Biochemist: The target is the transcriptional regulator CriR from Enterobacterales: MTEPLTLLIVEDETLLAEMHAEYIRHIPGFKQIWLAGNLAQARMMIDRFKPGLILLDNYLPDGKGITLLHELMQSRYPGGVVFTTAASDMETVAEAVT

The starting antibody Fv, numbered sequentially along each chain, is: VH: QVQLQESGPGLVKPSETLSLTCTVSGGSISRRLISWGWIRQPPGKGLEWIGSIFSSGLAYYNPSLKSRVTISVDTSKNQFSLKMNSMTAADTAVYYCARGRPLRLGPGAISWGDYFDYWGQGTLVTVSS VL: QSALTQPPSVSGAPGQRVAISCTGSSANIEDVDSIHWYQQLPRTAPKLLIYGEDKRASGVPDRFSGSQSGTSASLVITGLQPEDEADYFCQSFVDSINAAVFGTGTKVTVL

Modelled complex:
């Protein structure tokens, strides 16, 4: 009866976004994956689908991911956010989701 | 059109290791989000998924078999492989390789509810002393 | 380990309608995304018929249809043909164990 969680990956490089999705495959509970290539798309998907976890890159075509992070903090967004500025280190992502 | 072909020995002795290879033709094994799977079927029985692998080398397995199964990929040969240790008579089956695809839920949306759209012809592996 | 139960056999005359159920516990069905269906003709590999609950694979006649409601999924064959005599398997993905699971299988006999 538990609703499956949705992962949103905010990343403008499609290959990298898909590699992140493959890596997360090993973590149960995140069955549905949304890919957003820019902040505008990410905001729309967050508003509509309320993802349980967001992987957020800082450098996007339409601005910096830090602005979205601040918006989510101000609104007390209940989902988790993992910021991927340092090295796109998937080990850090795995720790955040466990 | 993508085609898959299993190859390997048809006879394995008890306690030995099965080694099978699937050769992919008519398409690249390197596509993202495509998984490459092994499924088996004991004679006259149902299908059992063994495991799958992405071309990156990330693999996932049936929990009941995980302790004795390794799946690997060789992108330079457009192949993926199965090794299964400690074979017993209960492992006698037709072994299939198959291409797995995630569901698309919409633009930019995927579900891991994988389905298998292309299958090899299967190879019978008999475990007999 | 099989979480997806199918009737062992169903039969029908040519031109009739047959339905094949695929049933699991509510946790198993809700823990998985969609049910997929495969046809296996004698001594051949399985062939994808239906994916994502109700989408027909390329080349599959429209007399094959799929549906899913709650803990049950169904494959329906209308206008049953002699060549439809085969084994049919449902399949889903159980997220909690990160595994594909096949149904127990159904033999369709054309009388």
């Amino acid at each position: 009866m538990t609703e499956p969680l949705t992962l949103l990956i905010v990343e403008d490089e499609t290959l990298l976004a898909e590699m992140h999705a493959e890596y997360i495959r090993h973590i149960p509970g995140f069955k549905q994956i949304w890919l957003a290539g820019n902040l505008a798309q990410a905001r729309m998907m967050i508003d509509r689908f309320k993802p349980g976890l967001i992987l957020l890159d800082n450098y996007l075509p339409d601005g910096k991911g830090i602005t979205l992070l601040h918006e989510l903090m101000q609104s007390r967004y209940p989902g988790g956010v993992v910021f991927t500025t340092a090295a796109s280190d998937m080990e850090t992502v795995a720790e955040a989701v466990t | 059109q993508v085609q898959l072909q299993e190859s390997g020995p048809g006879l394995v002795k008890p306690s030995e290791t099965l080694s099978l290879t699937c050769t992919v033709s008519g398409g690249s094994i390197s596509r993202r989000l495509i998984s490459w799977g092994w499924i088996r079927q004991p004679p006259g029985k149902g299908l059992e998924w063994i495991g799958s692998i992405f071309s990156s080398g990330l693999a996932y397995y049936n929990p009941s078999l995980k302790s004795r199964v390794t799946i690997s990929v060789d992108t330079s040969k457009n192949q993926f492989s199965l090794k299964m240790n400690s074979m017993t008579a209960a492992d006698t089956a037709v072994y299939y390789c198959a291409r797995g695809r995630p569901l698309r839920l919409g633009p930019g949306a995927i579900s891991w509810g994988d389905y298998f759209d292309y299958w090899g012809q299967g190879t019978l592996v008999t475990v007999s002393s | 380990q099989s979480a997806l139960t199918q009737p062992p056999s169903v039969s029908g005359a040519p031109g009739q309608r047959v339905a094949i159920s695929c049933t699991g516990s509510s946790a198993n069905i809700e823990d998985v995304d969609s049910i997929h269906w495969y046809q296996q003709l004698p001594r051949t590999a399985p062939k994808l018929l239906i994916y994502g609950e109700d989408k027909r694979a390329s080349g599959v006649p429209d007399r094959f249809s799929g549906s899913q409601s709650g803990t049950s999924a169904s494959l329906v064959i209308t206008g049953l043909q002699p060549e439809d005599e085969a084994d049919y398997f449902c399949q889903s993905f159980v997220d909690s164990i990160n595994a594909a699971v096949f149904g127990t299988g159904t033999k369709v006999t054309v009388l």

Structural biologist: All structures and binding changes here are computed predictions, not experimental observations.

Biochemist: Do heavy-chain R32→F, L105→F and A109→E, with light-chain S96→R, do anything to binding?

Structural biologist: Yes, they are predicted to weaken it greatly. Originally, heavy-chain R32 in CDR-H1 forms a salt bridge with target E22 and lies against L15, E18 and M19. Heavy-chain L105 and A109 meet target Q32 and W34, while light-chain S96 grazes P28. Phenylalanine cannot keep the salt bridge, but the variant has no reliable pose to examine.

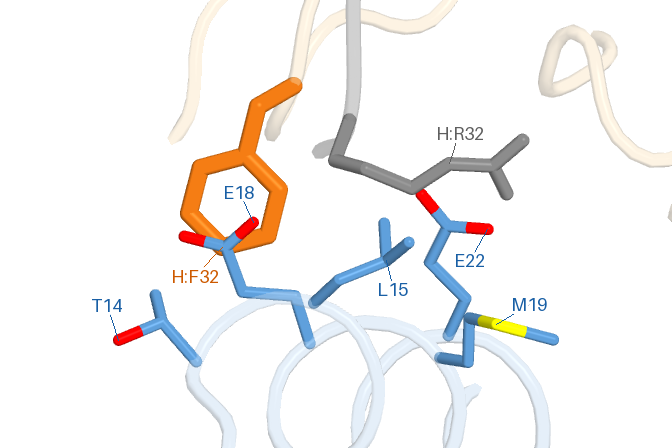
Heavy-chain R32→F overlaid on the earlier pose near target L15, E18, M19 and E22, with the old side chain gray, the new orange and target residues blue. Here and below, any dashes link polar atoms that lie close in one sampled model; the discussion ignores those that don't recur across predictions.

Biochemist: Your verdict on heavy-chain P107→G with I110→G: tighter, looser or the same?

Structural biologist: Much looser, in the prediction. In CDR-H3, P107 brushes target W34, and I110 pairs its backbone with target I33. The variant's placement is uncertain; glycines may make the loop too flexible to follow that strand.

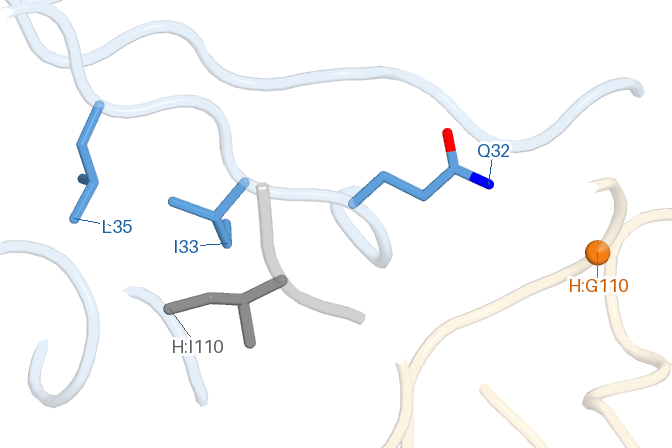
Heavy-chain I110→G overlaid on the earlier pose near target Q32, I33 and L35.

Biochemist: Are heavy-chain L33→K and W112→E likely to hurt the interaction?

Structural biologist: Yes, badly, with no dependable pose predicted. Heavy-chain L33 rests on target E18, and W112 lies against target A21, R25, K31 and I33, bridging helix and strand. Both edits replace hydrophobic surface with charge, plausibly spoiling that packing.

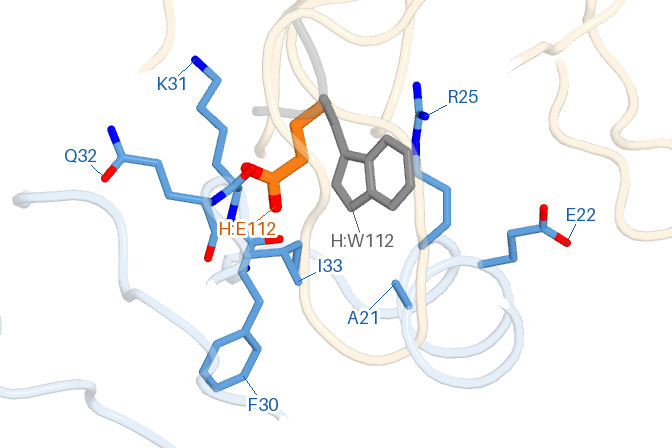
Heavy-chain W112→E overlaid on the earlier pose near target A21, R25, K31 and I33.

Biochemist: Does binding get worse or better with heavy-chain A109→E and light-chain V32→T?

Structural biologist: Better, as modelled, so this becomes the running best. Heavy-chain E109 keeps alanine's contact with target W34. Light-chain V32, in CDR-L1, only skims target K31, whereas the similarly sized threonine hydrogen-bonds to it. Heavy-chain I110 also gains contacts with target Q32 and L35, while L105 eases off Q32. Neither edit can take sole credit.

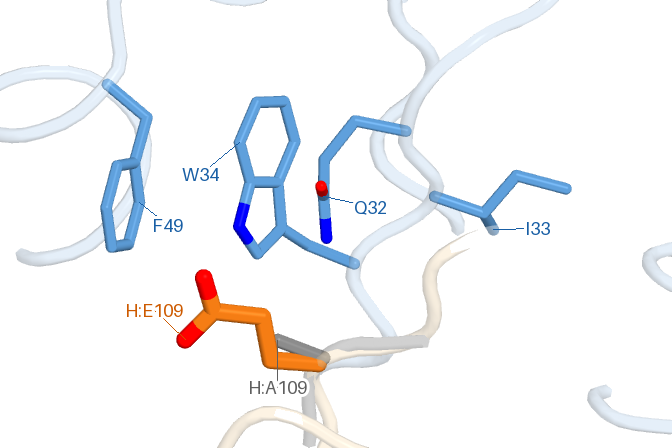
Heavy-chain A109→E beside target Q32, I33 and W34.

Biochemist: Does light-chain D95→M change binding at all?

Structural biologist: Yes, it is predicted to weaken it. This CDR-L3 position still touches target K31 but loses its backbone hydrogen bond to target G29. Aspartate probably suits both the loop's shape and the nearby positive lysine better.

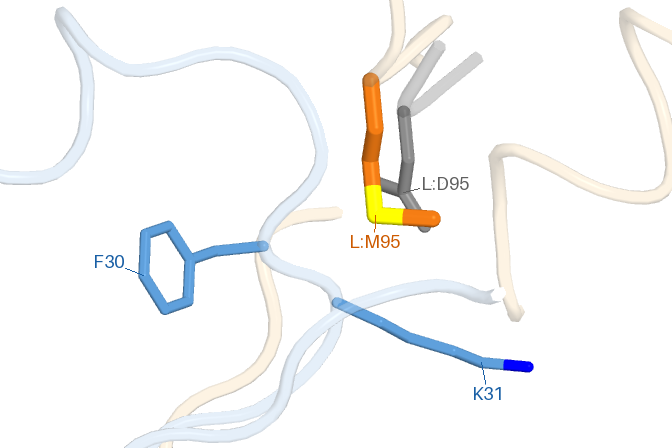
Light-chain D95→M beside target F30 and K31.

Biochemist: Tighter, looser or unchanged with heavy-chain R32→K, L105→R and I110→R, plus light-chain D33→M?

Structural biologist: Far looser by prediction, and no convincing pose emerges. In the running best, heavy-chain R32 pairs with target E22, L105 grazes Q32, and I110 sits against L35. Light-chain D33 forms a salt bridge with target K31. Removing that acid and putting charge against a leucine could both be costly.

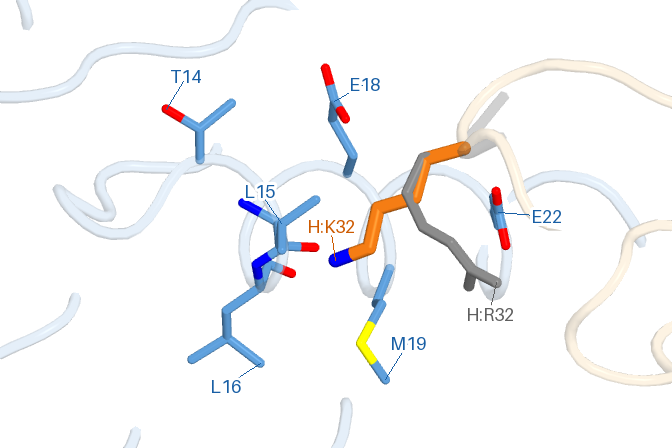
Heavy-chain R32→K overlaid on the earlier pose near target L15, E18, M19 and E22.

Biochemist: Would heavy-chain Y60→N with G106→E harm the interaction?

Structural biologist: No, they are expected to help, and both carry forward. Position 60, in CDR-H2, trades packing on target R25 for a hydrogen bond to H26. G106 has no lasting contact, but glutamate lies against target W34 and reaches R48 for a salt bridge. That added foothold is a plausible source of the gain.

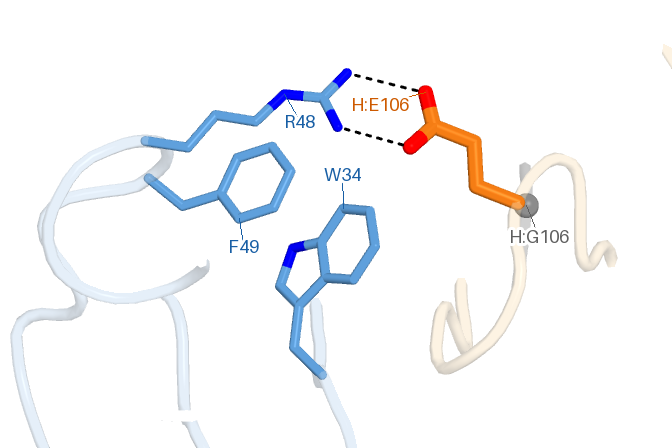
Heavy-chain G106→E beside target W34, R48 and F49.

Biochemist: Is binding worse or better with heavy-chain S111→N and light-chain A100→T?

Structural biologist: Much worse, the prediction says. Asparagine hydrogen-bonds to target Q32, which serine only brushes, and light-chain position 100 makes no stable contact either way. Elsewhere some contacts form, while heavy-chain N60 and light-chain N98 lose hydrogen bonds to target H26 and the R25 backbone. These shifts don't clearly explain so large a drop.

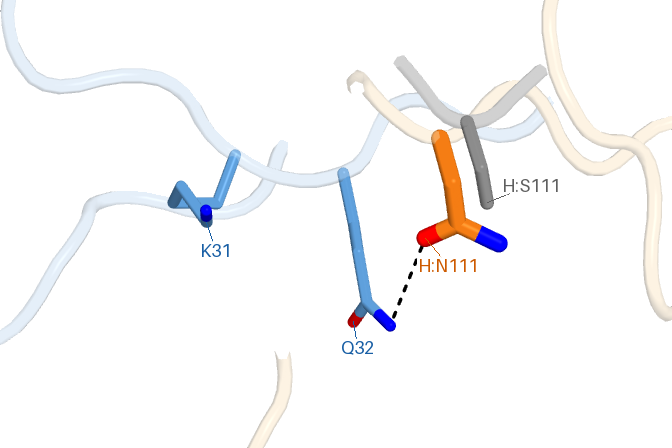
Heavy-chain S111→N beside target K31 and Q32.

Biochemist: Do heavy-chain L33→V and S56→E affect binding?

Structural biologist: Yes, they sharply weaken predicted binding, leaving the pose unresolved. Heavy-chain L33 nestles against target E18, A21 and E22, and S56 just reaches E22. Valine may be too short, and the new glutamate may repel E22.

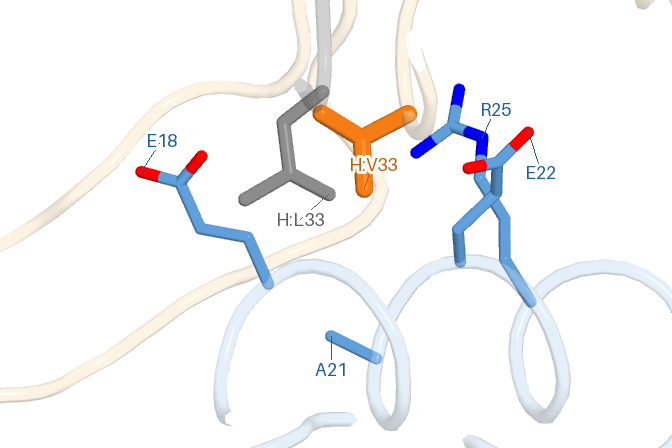
Heavy-chain L33→V near target E18, A21, E22 and R25.

Biochemist: What's the verdict on heavy-chain L58→P, R104→W and G108→S, with light-chain N98→D?

Structural biologist: Far looser, as computed. Heavy-chain P58 still touches target H26, and S108 keeps the backbone bond to L35. W104 exchanges a salt bridge with target E18 for packing on L35. Light-chain D98 replaces hydrogen bonds to target R25 with a salt bridge. Meanwhile, heavy-chain E106 loses target W34 and R48, which may outweigh the new contacts.

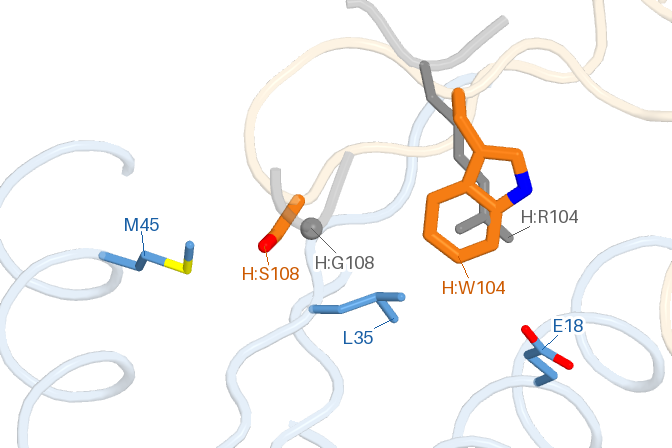
Heavy-chain G108→S and R104→W near target E18, L35 and M45.

Biochemist: Are heavy-chain L58→T and I110→F likely to do damage?

Structural biologist: Yes, a great deal is predicted. Heavy-chain L58 rests on target H26 and I110 on L35. Threonine offers less hydrophobic surface, and phenylalanine may crowd the strand pairing, but the pose is too uncertain to tell.

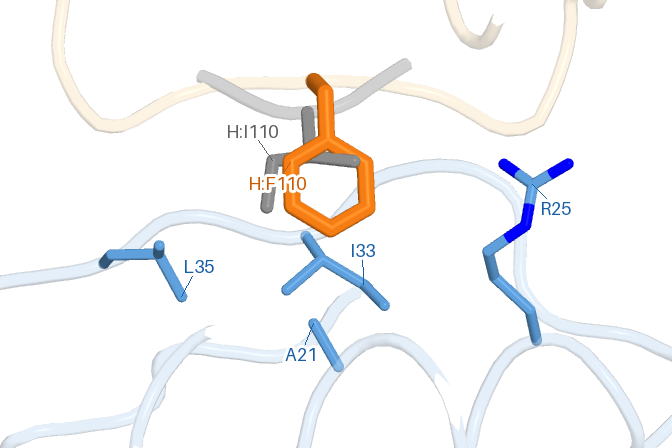
Heavy-chain I110→F near target A21, R25, I33 and L35.

Biochemist: Worse or better with heavy-chain R32→K, E106→D and I110→T, plus light-chain F93→I?

Structural biologist: Much worse in the model, with no trustworthy pose. Heavy-chain R32 and E106 form salt bridges with target E22 and R48, I110 contacts L35, and light-chain F93 skims R25. Lysine and aspartate preserve charge but alter reach, and threonine adds polarity, so these conservative edits may add up.

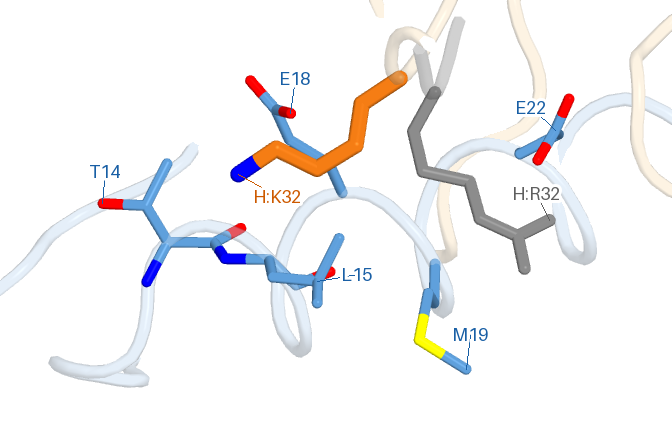
Heavy-chain R32→K overlaid on the earlier pose near target L15, E18, M19 and E22.

Biochemist: Do heavy-chain R104→Q and S111→N, with light-chain F93→L and V94→D, do anything to binding?

Structural biologist: Yes, they are predicted to strengthen it, making a new running best. Heavy-chain Q104 gives up the salt bridge with target E18, while N111 hydrogen-bonds to Q32. Light-chain L93 settles against target K31 instead of skimming R25; position 94 has no persistent contact before or after. S111→N also appears in an earlier losing variant, so its new bond alone doesn't explain the gain.

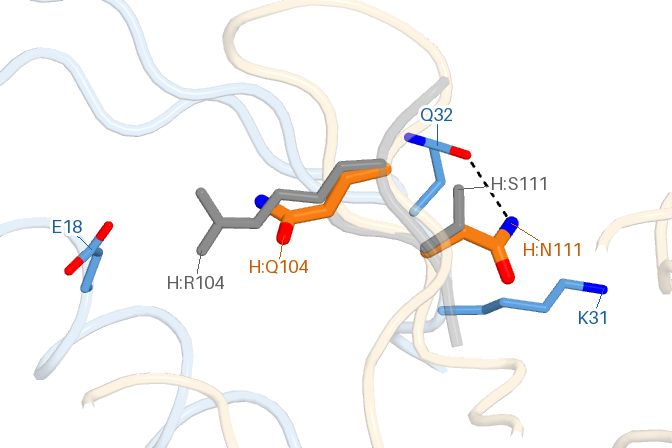
Heavy-chain S111→N and R104→Q near target E18, K31 and Q32.

Biochemist: And heavy-chain N60→Y: tighter, looser or the same?

Structural biologist: Tighter, by prediction, and it is kept. Asparagine now only grazes target H26, while the restored tyrosine lies against R25, probably offering arginine a broad aromatic surface. This suggests that the earlier joint gain came from G106→E, although the background differs.

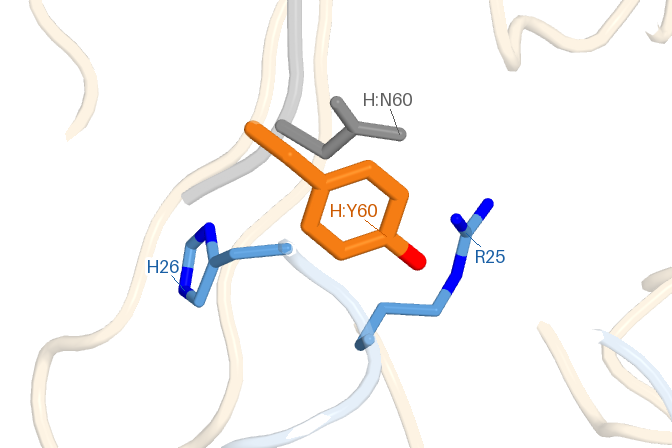
Heavy-chain N60→Y beside target R25 and H26.

Biochemist: Would heavy-chain Y60→L with P107→D hurt?

Structural biologist: Yes, severely, and the model finds no reliable placement. The edits remove the ring against target R25 and a proline lightly touching target W34 and M45. Losing aromatic packing or loop rigidity could be responsible.

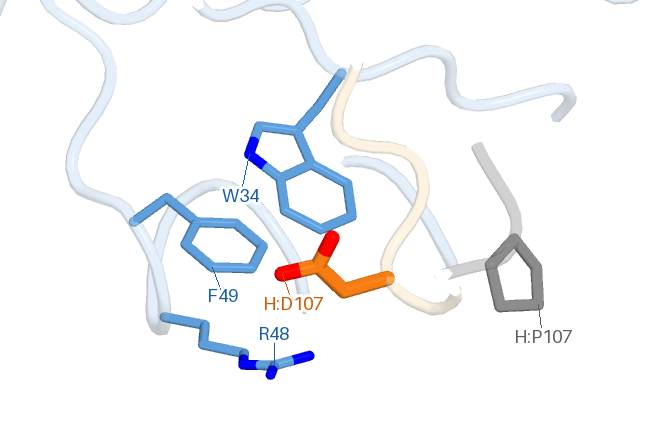
Heavy-chain P107→D overlaid on the earlier pose near target W34, R48 and F49.

Biochemist: Does binding improve or worsen with heavy-chain R32→K and L33→Y?

Structural biologist: It is predicted to worsen greatly, without a settled pose. Both original residues contact target E18 and bond to E22, arginine through its charge and leucine through its backbone. Lysine may pair less well, and tyrosine may be too bulky against the helix.

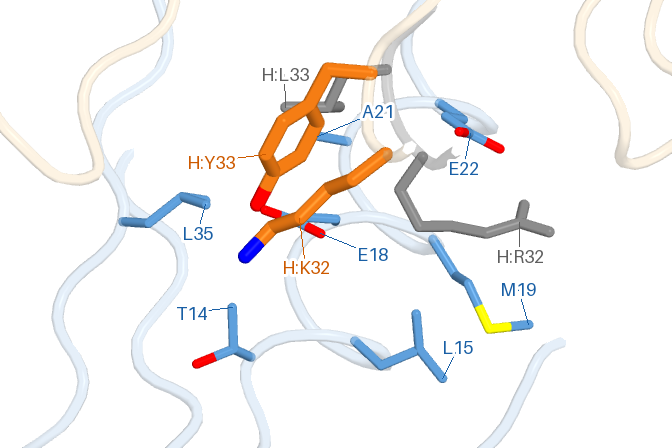
Heavy-chain R32→K and L33→Y overlaid on the earlier pose near target L15, E18, A21 and E22.

Biochemist: Do heavy-chain R32→G, Y60→D, E106→G and N111→S make any difference?

Structural biologist: Yes, predicted binding is far weaker. The glycines forfeit the salt bridges with target E22 and R48, and serine loses the hydrogen bond to target Q32. Heavy-chain D60 leaves target R25 to bond with H26, and S56 gains a bond to E22, but these apparently cannot compensate.

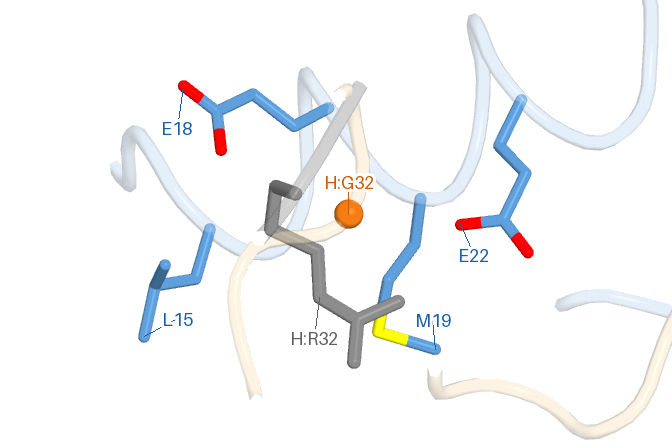
Heavy-chain R32→G near target L15, E18, M19 and E22.

Biochemist: Your verdict on heavy-chain E106→W with I110→V?

Structural biologist: Looser, as modelled. Valine preserves isoleucine's contacts with target I33 and L35. Tryptophan lies against target R48 and F49 but gives up the salt bridge and the W34 contact, and heavy-chain N111 loses its bond to target Q32. Bulk seems a poor substitute for charge here.

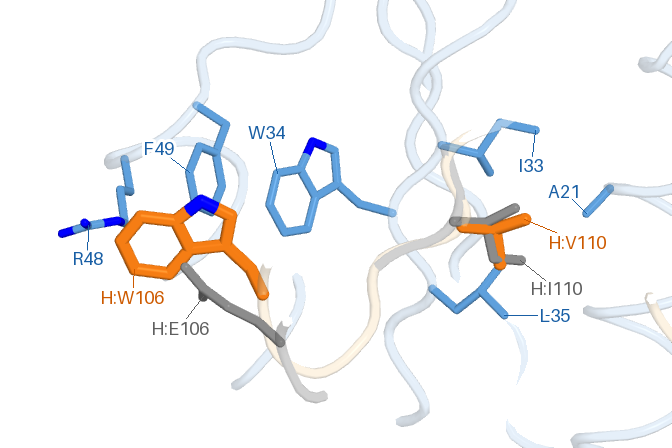
Heavy-chain I110→V and E106→W near target I33, L35, R48 and F49.

Biochemist: Which design is best overall?

Structural biologist: The one with heavy-chain Y60 restored, which has a confident pose and far better predicted binding than the start. It carries heavy-chain R104→Q, G106→E, A109→E and S111→N, plus light-chain V32→T, F93→L and V94→D: VH: QVQLQESGPGLVKPSETLSLTCTVSGGSISRRLISWGWIRQPPGKGLEWIGSIFSSGLAYYNPSLKSRVTISVDTSKNQFSLKMNSMTAADTAVYYCARGRPLQLEPGEINWGDYFDYWGQGTLVTVSS VL: QSALTQPPSVSGAPGQRVAISCTGSSANIEDTDSIHWYQQLPRTAPKLLIYGEDKRASGVPDRFSGSQSGTSASLVITGLQPEDEADYFCQSLDDSINAAVFGTGTKVTVL

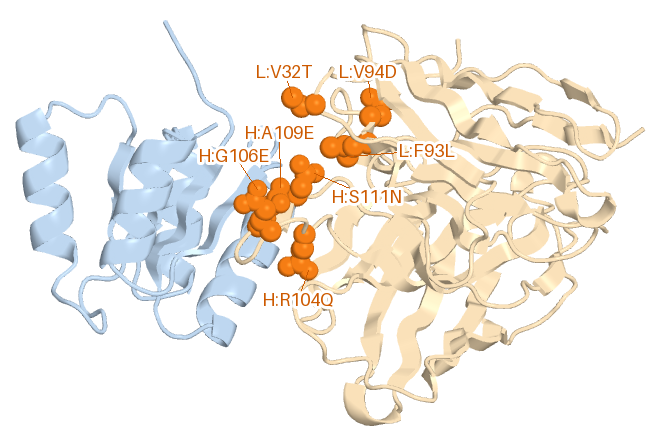
The final complex, with the target pale blue, the binder pale orange and side chains differing from the start as orange spheres.

Biochemist: What does this target want from a binder?

Structural biologist: The predictions favor a CDR-H3 that pairs with the target's strand through the backbones of heavy-chain G108, I110 and W112, with isoleucine against target L35 and tryptophan spanning strand and helix. Glutamates at heavy-chain 106 and 109 flank target W34, reaching R48 and Q32 respectively.

Along the helix, they favor heavy-chain R32 opposite target E22, L33 against E18, and aromatic F54 and Y60 against R25. Target K31 suits acidic and polar partners: light-chain E30, T32, D33 and D95.

They argue against removing those acids, putting charge in place of the hydrophobic anchors, or replacing heavy-chain R32 or P107. Most of that evidence comes from combined edits; only the preferences for light-chain D95 over methionine and heavy-chain Y60 over asparagine rest on single edits.